# Reading a minibinder interface, edit by edit

An arginine sits on a loop just beyond a leucine-rich β-strand, offering both a positive charge and a long side chain to lean against. It belongs to our target, 2-succinyl-6-hydroxy-2,4-cyclohexadiene-1-carboxylate synthase from Pectobacteriaceae. What should a 73-residue minibinder bring to such a surface?

Target sequence, possibly one domain of the enzyme: MRRGDPGRPWLVWLHGLLGSGGDWLPVLPWFSDWSLLTLNLPGHGRPVPDGLDFAGVSRGLAQTLAALDIRSYILIGYSLGGRIALYHACRNGLDRSGPGRHDLHRNSPGGNDPGGLRGVFVEGAHPGLSSRRERDDRLLHDSAWAQRFSRQPLPSVLADWYRQPVFGDLSDAARRELVTLRAANDGAAIAGMLQATSLALQPDLSARLRALDLPLGYLCGERDGKFSALARRAALPFVLVPDAGHNAHRANPPAFAGQLLALLAPFY

Starting binder: MEPEAGIFDIDNVLSAEDAKKLQKEFKEEAKKIIEEFKDKKNREEALAAALAAFIEKFSGFRITAKAKARLRK

Folding the sequences together gives this model.
Amino acid sequence: MRRGDPGRPWLVWLHGLLGSGGDWLPVLPWFSDWSLLTLNLPGHGRPVPDGLDFAGVSRGLAQTLAALDIRSYILIGYSLGGRIALYHACRNGLDRSGPGRHDLHRNSPGGNDPGGLRGVFVEGAHPGLSSRRERDDRLLHDSAWAQRFSRQPLPSVLADWYRQPVFGDLSDAARRELVTLRAANDGAAIAGMLQATSLALQPDLSARLRALDLPLGYLCGERDGKFSALARRAALPFVLVPDAGHNAHRANPPAFAGQLLALLAPFY
Amino acid sequence: MEPEAGIFDIDNVLSAEDAKKLQKEFKEEAKKIIEEFKDKKNREEALAAALAAFIEKFSGFRITAKAKARLRK
Repeated sequence: MRRGDPGRPWLVWLHGLLGSGGDWLPVLPWFSDWSLLTLNLPGHGRPVPDGLDFAGVSRGLAQTLAALDIRSYILIGYSLGGRIALYHACRNGLDRSGPGRHDLHRNSPGGNDPGGLRGVFVEGAHPGLSSRRERDDRLLHDSAWAQRFSRQPLPSVLADWYRQPVFGDLSDAARRELVTLRAANDGAAIAGMLQATSLALQPDLSARLRALDLPLGYLCGERDGKFSALARRAALPFVLVPDAGHNAHRANPPAFAGQLLALLAPFY
Repeated sequence: MEPEAGIFDIDNVLSAEDAKKLQKEFKEEAKKIIEEFKDKKNREEALAAALAAFIEKFSGFRITAKAKARLRK
């Protein structure tokens, strides 16, 4: 770790399901004034521990950062990594940075703020399902995919995965590239992570995110109407990334970086 | 290490100092290319190659095996 500098926060980058820290490489060169940490999530190079849930993932993230002596950081997350970032912010976002503390927030969680989270910027991250019906439907959906990931040849599963509506802007060539790229994953480990962190199991974070007393923002691909609509309905701030769908940091890395740098300006 | 500390794998760690050095090198190369290549197509190809080389150098910064082993505990 470099010098334990209390200055500008580290940027900590969390990829989506089937991804890796390497997914961020086309974007990272624009952040030369920042210290950077890219992580591989559970199930992506490591097995998923038995009984893992969102709280366990959040604790593991905090422990990883502590082991690296990172005491001030901003989370950048895509899809699954974005949902983990949002969850993490809502466990640790009760501490107010203003002149006073809000007693309800401080005392209700029962303890010490682990500290250090300074902002959260996400792409394609659902803030949480609000109805039991949506949760039940999503649990069935995610369970079915997890069974396929664990039991079927991964390239076949991936070919179907990338035909889901959220990936509708992909050309056939781009889809084939992704299938090839993501085939290096361990299907059983992916299934474990999909089950452990299903959107059905995520709390609805919308109200907590609106009350969050630190910078928060969505980056939405211009053609990803679902997530800009979700951010708008939740009254959460967002910016558009031109010439991009759901995975904007892959589709248009320079524009993604430009929008993110603008969101990071208050930390300069 | 705490039981959950080993569930993430470290992909890349790059300090601001090292990142700034790499970006300065890239900016100098890009300036050279812009000055040397007046044709838009040739200039765009040369810049893309320079960016790819920069990304490759950027990806070469890795946490040591010792630090990774510590996190697994």

That arginine is target R46. All structures here, and every call on whether binding rises or falls, come from computation without experimental confirmation. Each mutant is made from, and compared with, the best design so far, which we call the reference.

## The binder's opening loop and strand

Problem: E2 lies in the binder's opening loop. The starting design has no reliable placement on the target, so we cannot name this glutamate's partners. What does E2Y do?

Solution: It is predicted to be neutral, and the reference stays. Trading a charge for an aromatic ring leaves the placement uncertain, with no contacts to interpret.

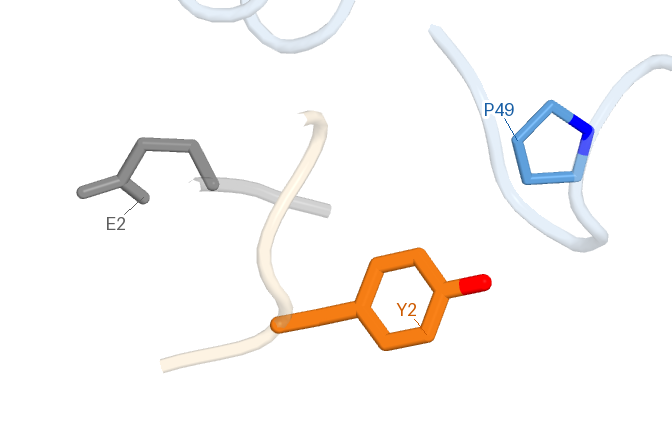
Binder edit E2Y near target P49, with the old binder overlaid on the new placement, the old side chain gray, the new one orange and target residues blue. These views use one predicted model apiece and draw its polar contacts as dashes; the discussion ignores those that don't recur across predictions.

Problem: Binder F8 belongs to the same loop, and its partners are equally unknown. What if F8K replaces the ring with a positive charge?

Solution: The edit is predicted to be deleterious and is dropped. This mutant also lacks a dependable placement, so a loss of useful hydrophobic surface is only a guess.

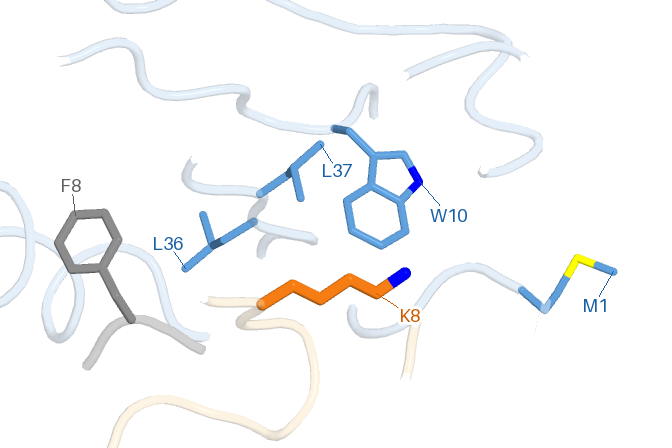
Binder edit F8K with target M1, W10, L36 and L37, the old binder overlaid on the new placement.

Problem: F8L+E17Q keeps binder position 8 hydrophobic and removes a charge from the first helix. Neither original residue has contacts we can trust. How does the pair fare?

Solution: Together the edits are predicted to be deleterious, so we keep the starting design. The complex remains ill defined, and we cannot divide the blame between them.

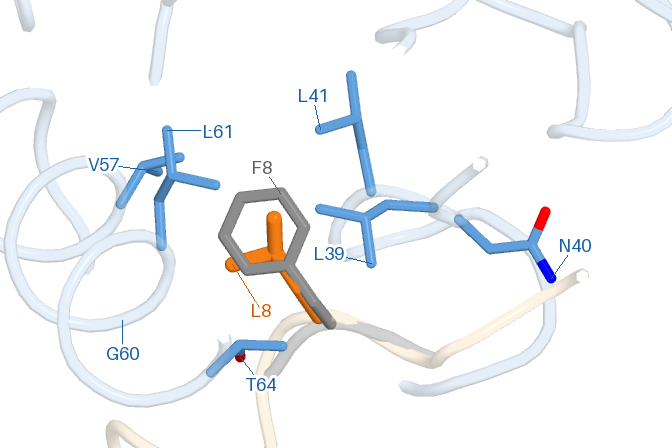
Binder edit F8L with target L39, L41, V57, L61 and T64.

Problem: N12 is a polar residue on the binder's strand, again without assignable partners. What follows from N12F?

Solution: This edit is predicted to be beneficial, and the mutant becomes the reference. The binder now has a credible placement. F12 rests against target L25, L28, L36 and T38, while its backbone hydrogen-bonds with that of T38. The ring probably anchors the binder on this leucine patch, helping the two strands pair.

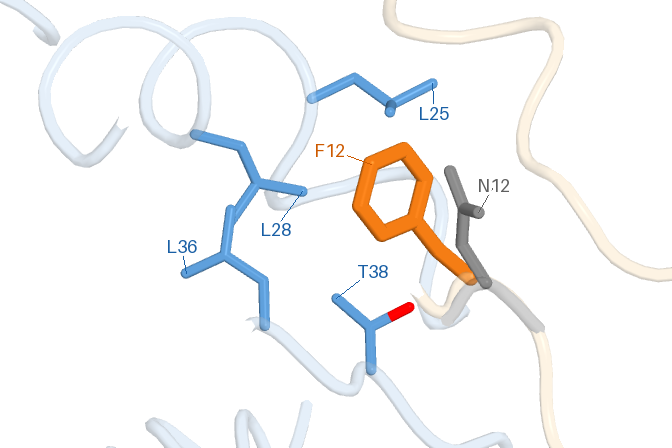
Binder edit N12F with target L25, L28, L36 and T38.

## The flanks of the paired strands

Problem: Binder E4 just grazes target R46, and binder R62, in a later loop, lies against target L25. What happens when E4Q+R62N removes both charges?

Solution: The combination is predicted to be deleterious and is set aside. The placement becomes uncertain again. Asparagine may be too short to reach L25, or an attraction to R46 may be lost, but neither edit is tested alone.

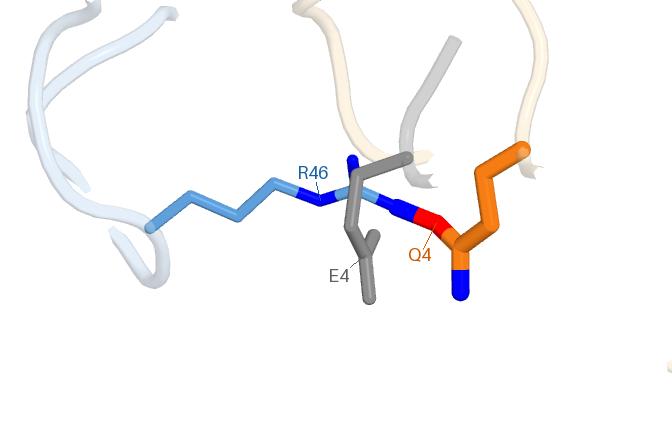
Binder edit E4Q with target R46.

Problem: F58, on the binder's second helix, touches target L28, P29 and L36. What do you expect from F58V, which is smaller but still hydrophobic?

Solution: Valine is predicted to be deleterious, and F58 stays. The mutant has no trustworthy docking arrangement. A short, branched side chain probably cannot reach across the patch that F58 shares with binder F12.

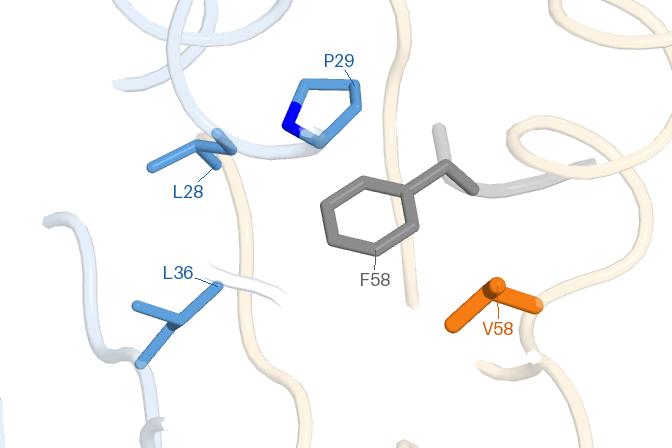
Binder edit F58V with target L28, P29 and L36, the mutant overlaid on the earlier design's placement.

## The strand and the loop leading into it

Problem: D11, on the binder's strand, touches target G21, hydrogen-bonds to target N40 and pairs its backbone with target T38. What does D11A change?

Solution: The predicted effect is neutral, so the reference keeps aspartate. A11 retains the backbone pairing and the G21 contact, losing N40 but meeting target L39. The new nonpolar contact may offset the lost hydrogen bond.

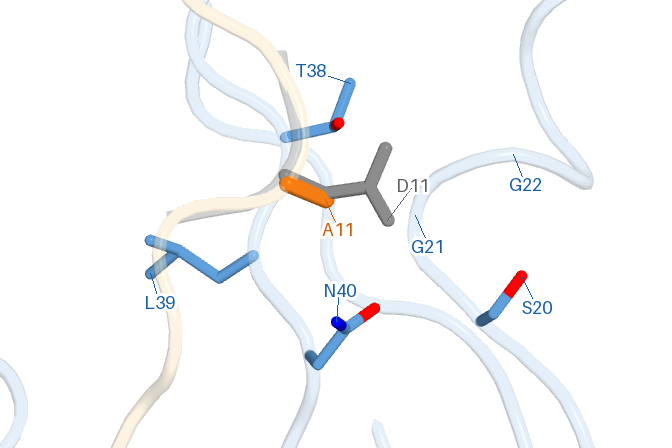
Binder edit D11A with target G21, T38, L39 and N40.

Problem: In the binder's loop, I7 lies against target P42, P49, L52, V57 and G60. How does I7V, shorter by one carbon, compare?

Solution: It is predicted to be neutral and is not carried forward. V7 still reaches P42, P49 and G60, suggesting that its predecessor's contacts with L52 and V57 add little.

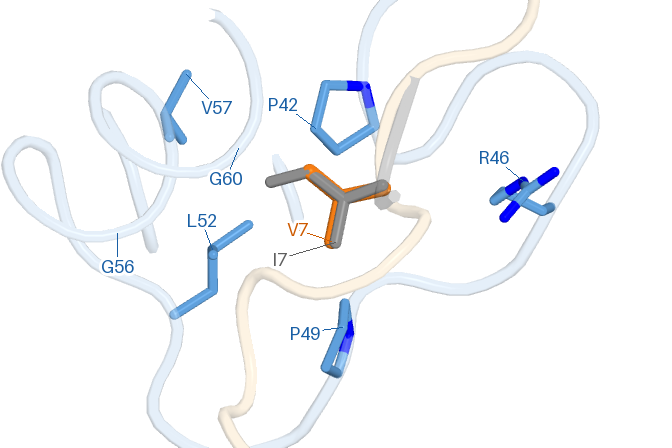
Binder edit I7V with target P42, P49, L52, V57 and G60.

Problem: Return to binder D11, beside target G21 and N40 and paired with T38. What does the larger nonpolar side chain of D11L do?

Solution: Leucine is predicted to be deleterious and is discarded. The binder no longer settles convincingly on the target. Since alanine is tolerated, leucine's bulk may crowd the paired strands.

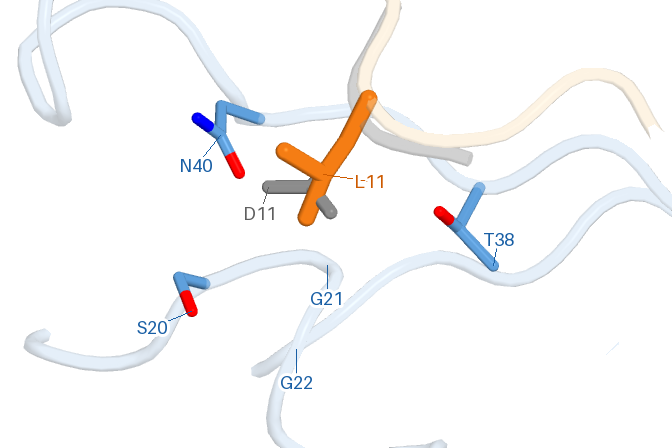
Binder edit D11L with target S20, G21, G22, T38 and N40.

Problem: G6, in the binder's loop, only brushes target R46 and T64. What happens when G6Y puts a ring there?

Solution: This edit is predicted to be strongly deleterious, and glycine stays. No reliable contacts can be assigned to the mutant. The loop may need glycine's backbone freedom, or it may have no room for tyrosine. A light contact need not mean empty space.

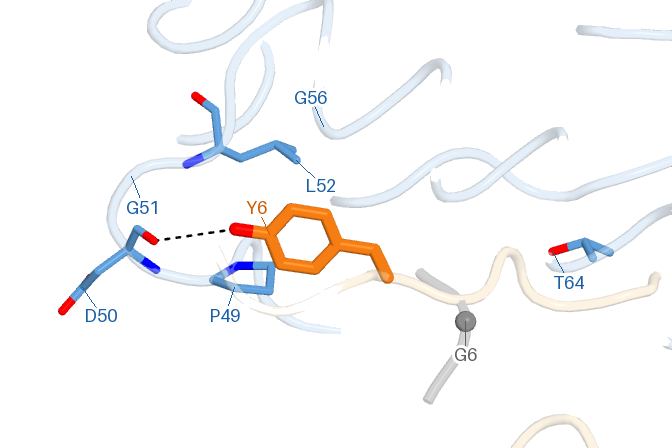
Binder edit G6Y with target P49, L52, G56 and T64.

Problem: D11S offers a small polar side chain where the binder's aspartate touches target G21 and hydrogen-bonds to N40. Which way does it go?

Solution: Serine is predicted to be deleterious, leaving the reference unchanged. The placement turns doubtful, and the contacts do not explain why serine fares worse than alanine. Size alone cannot account for this position.

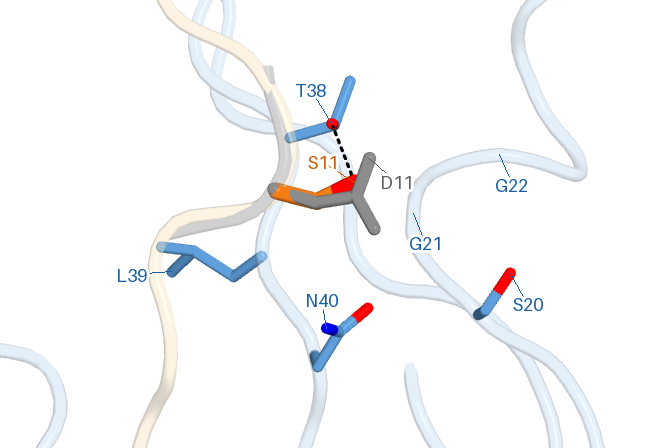
Binder edit D11S with target G21, G22, T38 and N40.

Problem: Binder D9 pairs its backbone with target N40 and forms a salt bridge with target R46. What results from D9N, similar in shape but uncharged?

Solution: The swap is predicted to be neutral, and D9 is retained. N9 keeps the backbone pairing and hydrogen-bonds to R46, while binder K20 gains a contact with target D33. A hydrogen bond seems an adequate substitute for this salt bridge.

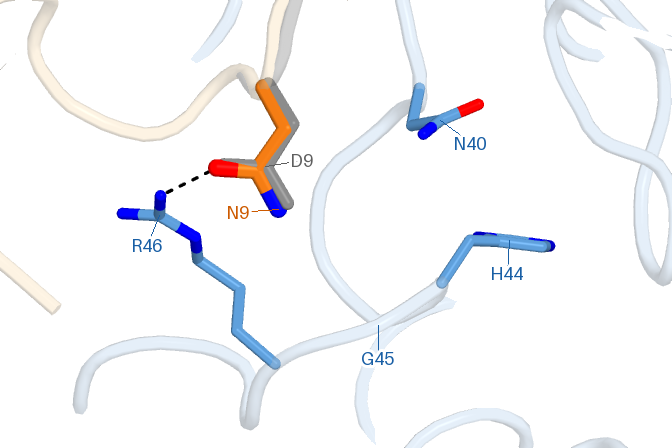
Binder edit D9N with target N40, H44, G45 and R46.

Problem: Binder I7 touches target P42, P49, L52, V57 and G60, while binder L14, on the strand, pairs its backbone with target L36. What do you make of I7K+L14I?

Solution: The pair is predicted to be beneficial, and both edits enter the reference. K7 leaves the old contacts and lies against target R46, despite their like charges. I14 keeps its backbone bond and adds packing against L36. Elsewhere, target R59 gains a salt bridge with binder E2 and a hydrogen bond to the backbone of binder P3.

Isoleucine's preference for strands may help, as may a shift of the loop toward R59. Neither edit can claim the credit alone.

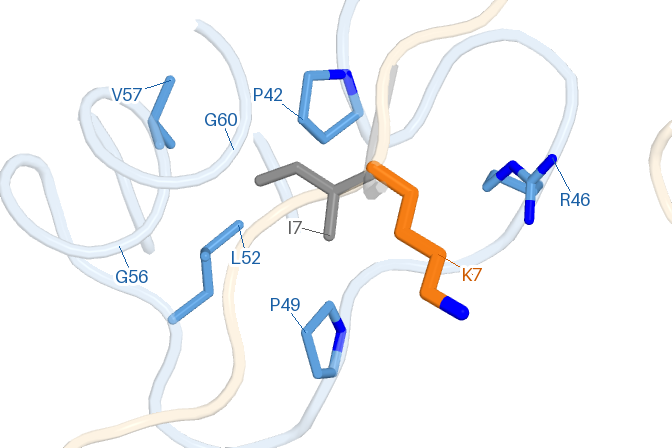
Binder edit I7K with target P42, R46, P49, L52 and V57.

Problem: Binder F8 now nestles among target L39, L41, P42, V57, G60, L61 and T64. Binder D11 touches target G21 and N40 and bonds to the backbones of G22 and T38. What does enlarging both through F8W+D11H do?

Solution: The mutant is predicted to be deleterious, and neither edit is kept. W8 reaches target L14 and I84 and hydrogen-bonds to the V57 backbone, but loses P42 and T64. H11 keeps the bonds to the target backbone and adds a hydrogen bond to T38, but loses N40.

Farther away, binder P3 meets target D53, while binder E2 loses target R59 and binder F58 loses target L28. Accommodating the larger residues may disturb the rest of the interface, though we cannot tell which is responsible.

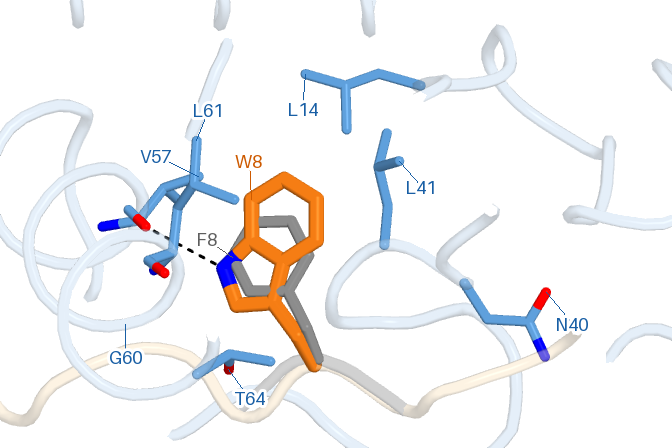
Binder edit F8W with target L14, L41, V57, L61 and T64.

## The binder's first helix

Problem: A19, on the binder's first helix, rests against S32 in a target loop. What happens with the amide side chain of A19N?

Solution: Asparagine is predicted to be strongly beneficial, and this mutant becomes the reference. N19 keeps the S32 contact and hydrogen-bonds to the backbones of target F31 and W34, although binder K20 loses its backbone bond with S32. Loops often expose unpaired backbone groups, and the amide probably fastens the helix to them in a way alanine's methyl cannot.

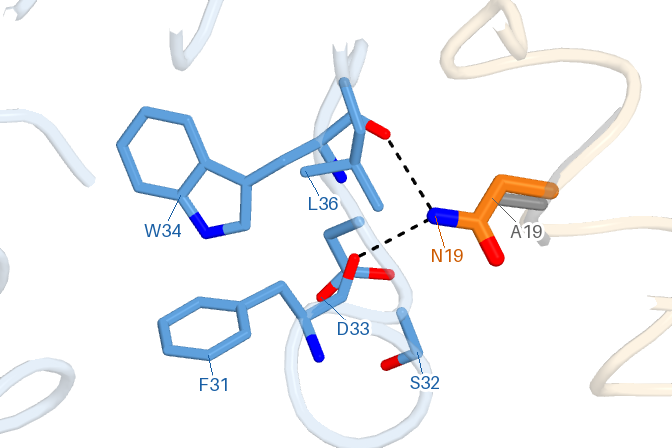
Binder edit A19N with target F31, S32, D33 and W34.

## The whole interface

The best design overall carries I7K+N12F+L14I+A19N. Its interface is confidently modelled, and the combined edits are predicted to be strongly beneficial relative to the start.

Final binder: MEPEAGKFDIDFVISAEDNKKLQKEFKEEAKKIIEEFKDKKNREEALAAALAAFIEKFSGFRITAKAKARLRK

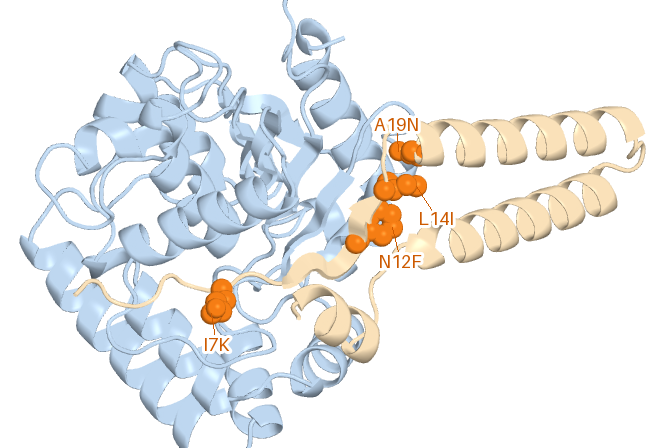
The final complex, with the target pale blue, the binder pale orange and side chains that differ from the start as orange spheres.

What, then, does this target want? The predictions favor a binder strand whose positions 9, 11, 12 and 14 pair with the target backbone at N40, T38 and L36, with hydrophobic side chains around it. Phenylalanines at binder positions 12 and 58 cover the patch around target L28, and another at position 8 sits among target L39, L41, V57 and L61. Beyond the strand, asparagine at binder position 19 engages the backbone of the target's F31–W34 loop.

The predictions also favor glycine at binder position 6, aspartate or alanine at 11, and aspartate or asparagine at 9, facing target R46. Binder K7 and I14 are supported only as a pair.

They argue against tyrosine at binder position 6, lysine at 8, leucine or serine at 11, and valine at 58. The cautions against F8L+E17Q, E4Q+R62N and F8W+D11H apply to those combinations, and the last suggests avoiding local gains that loosen contacts elsewhere.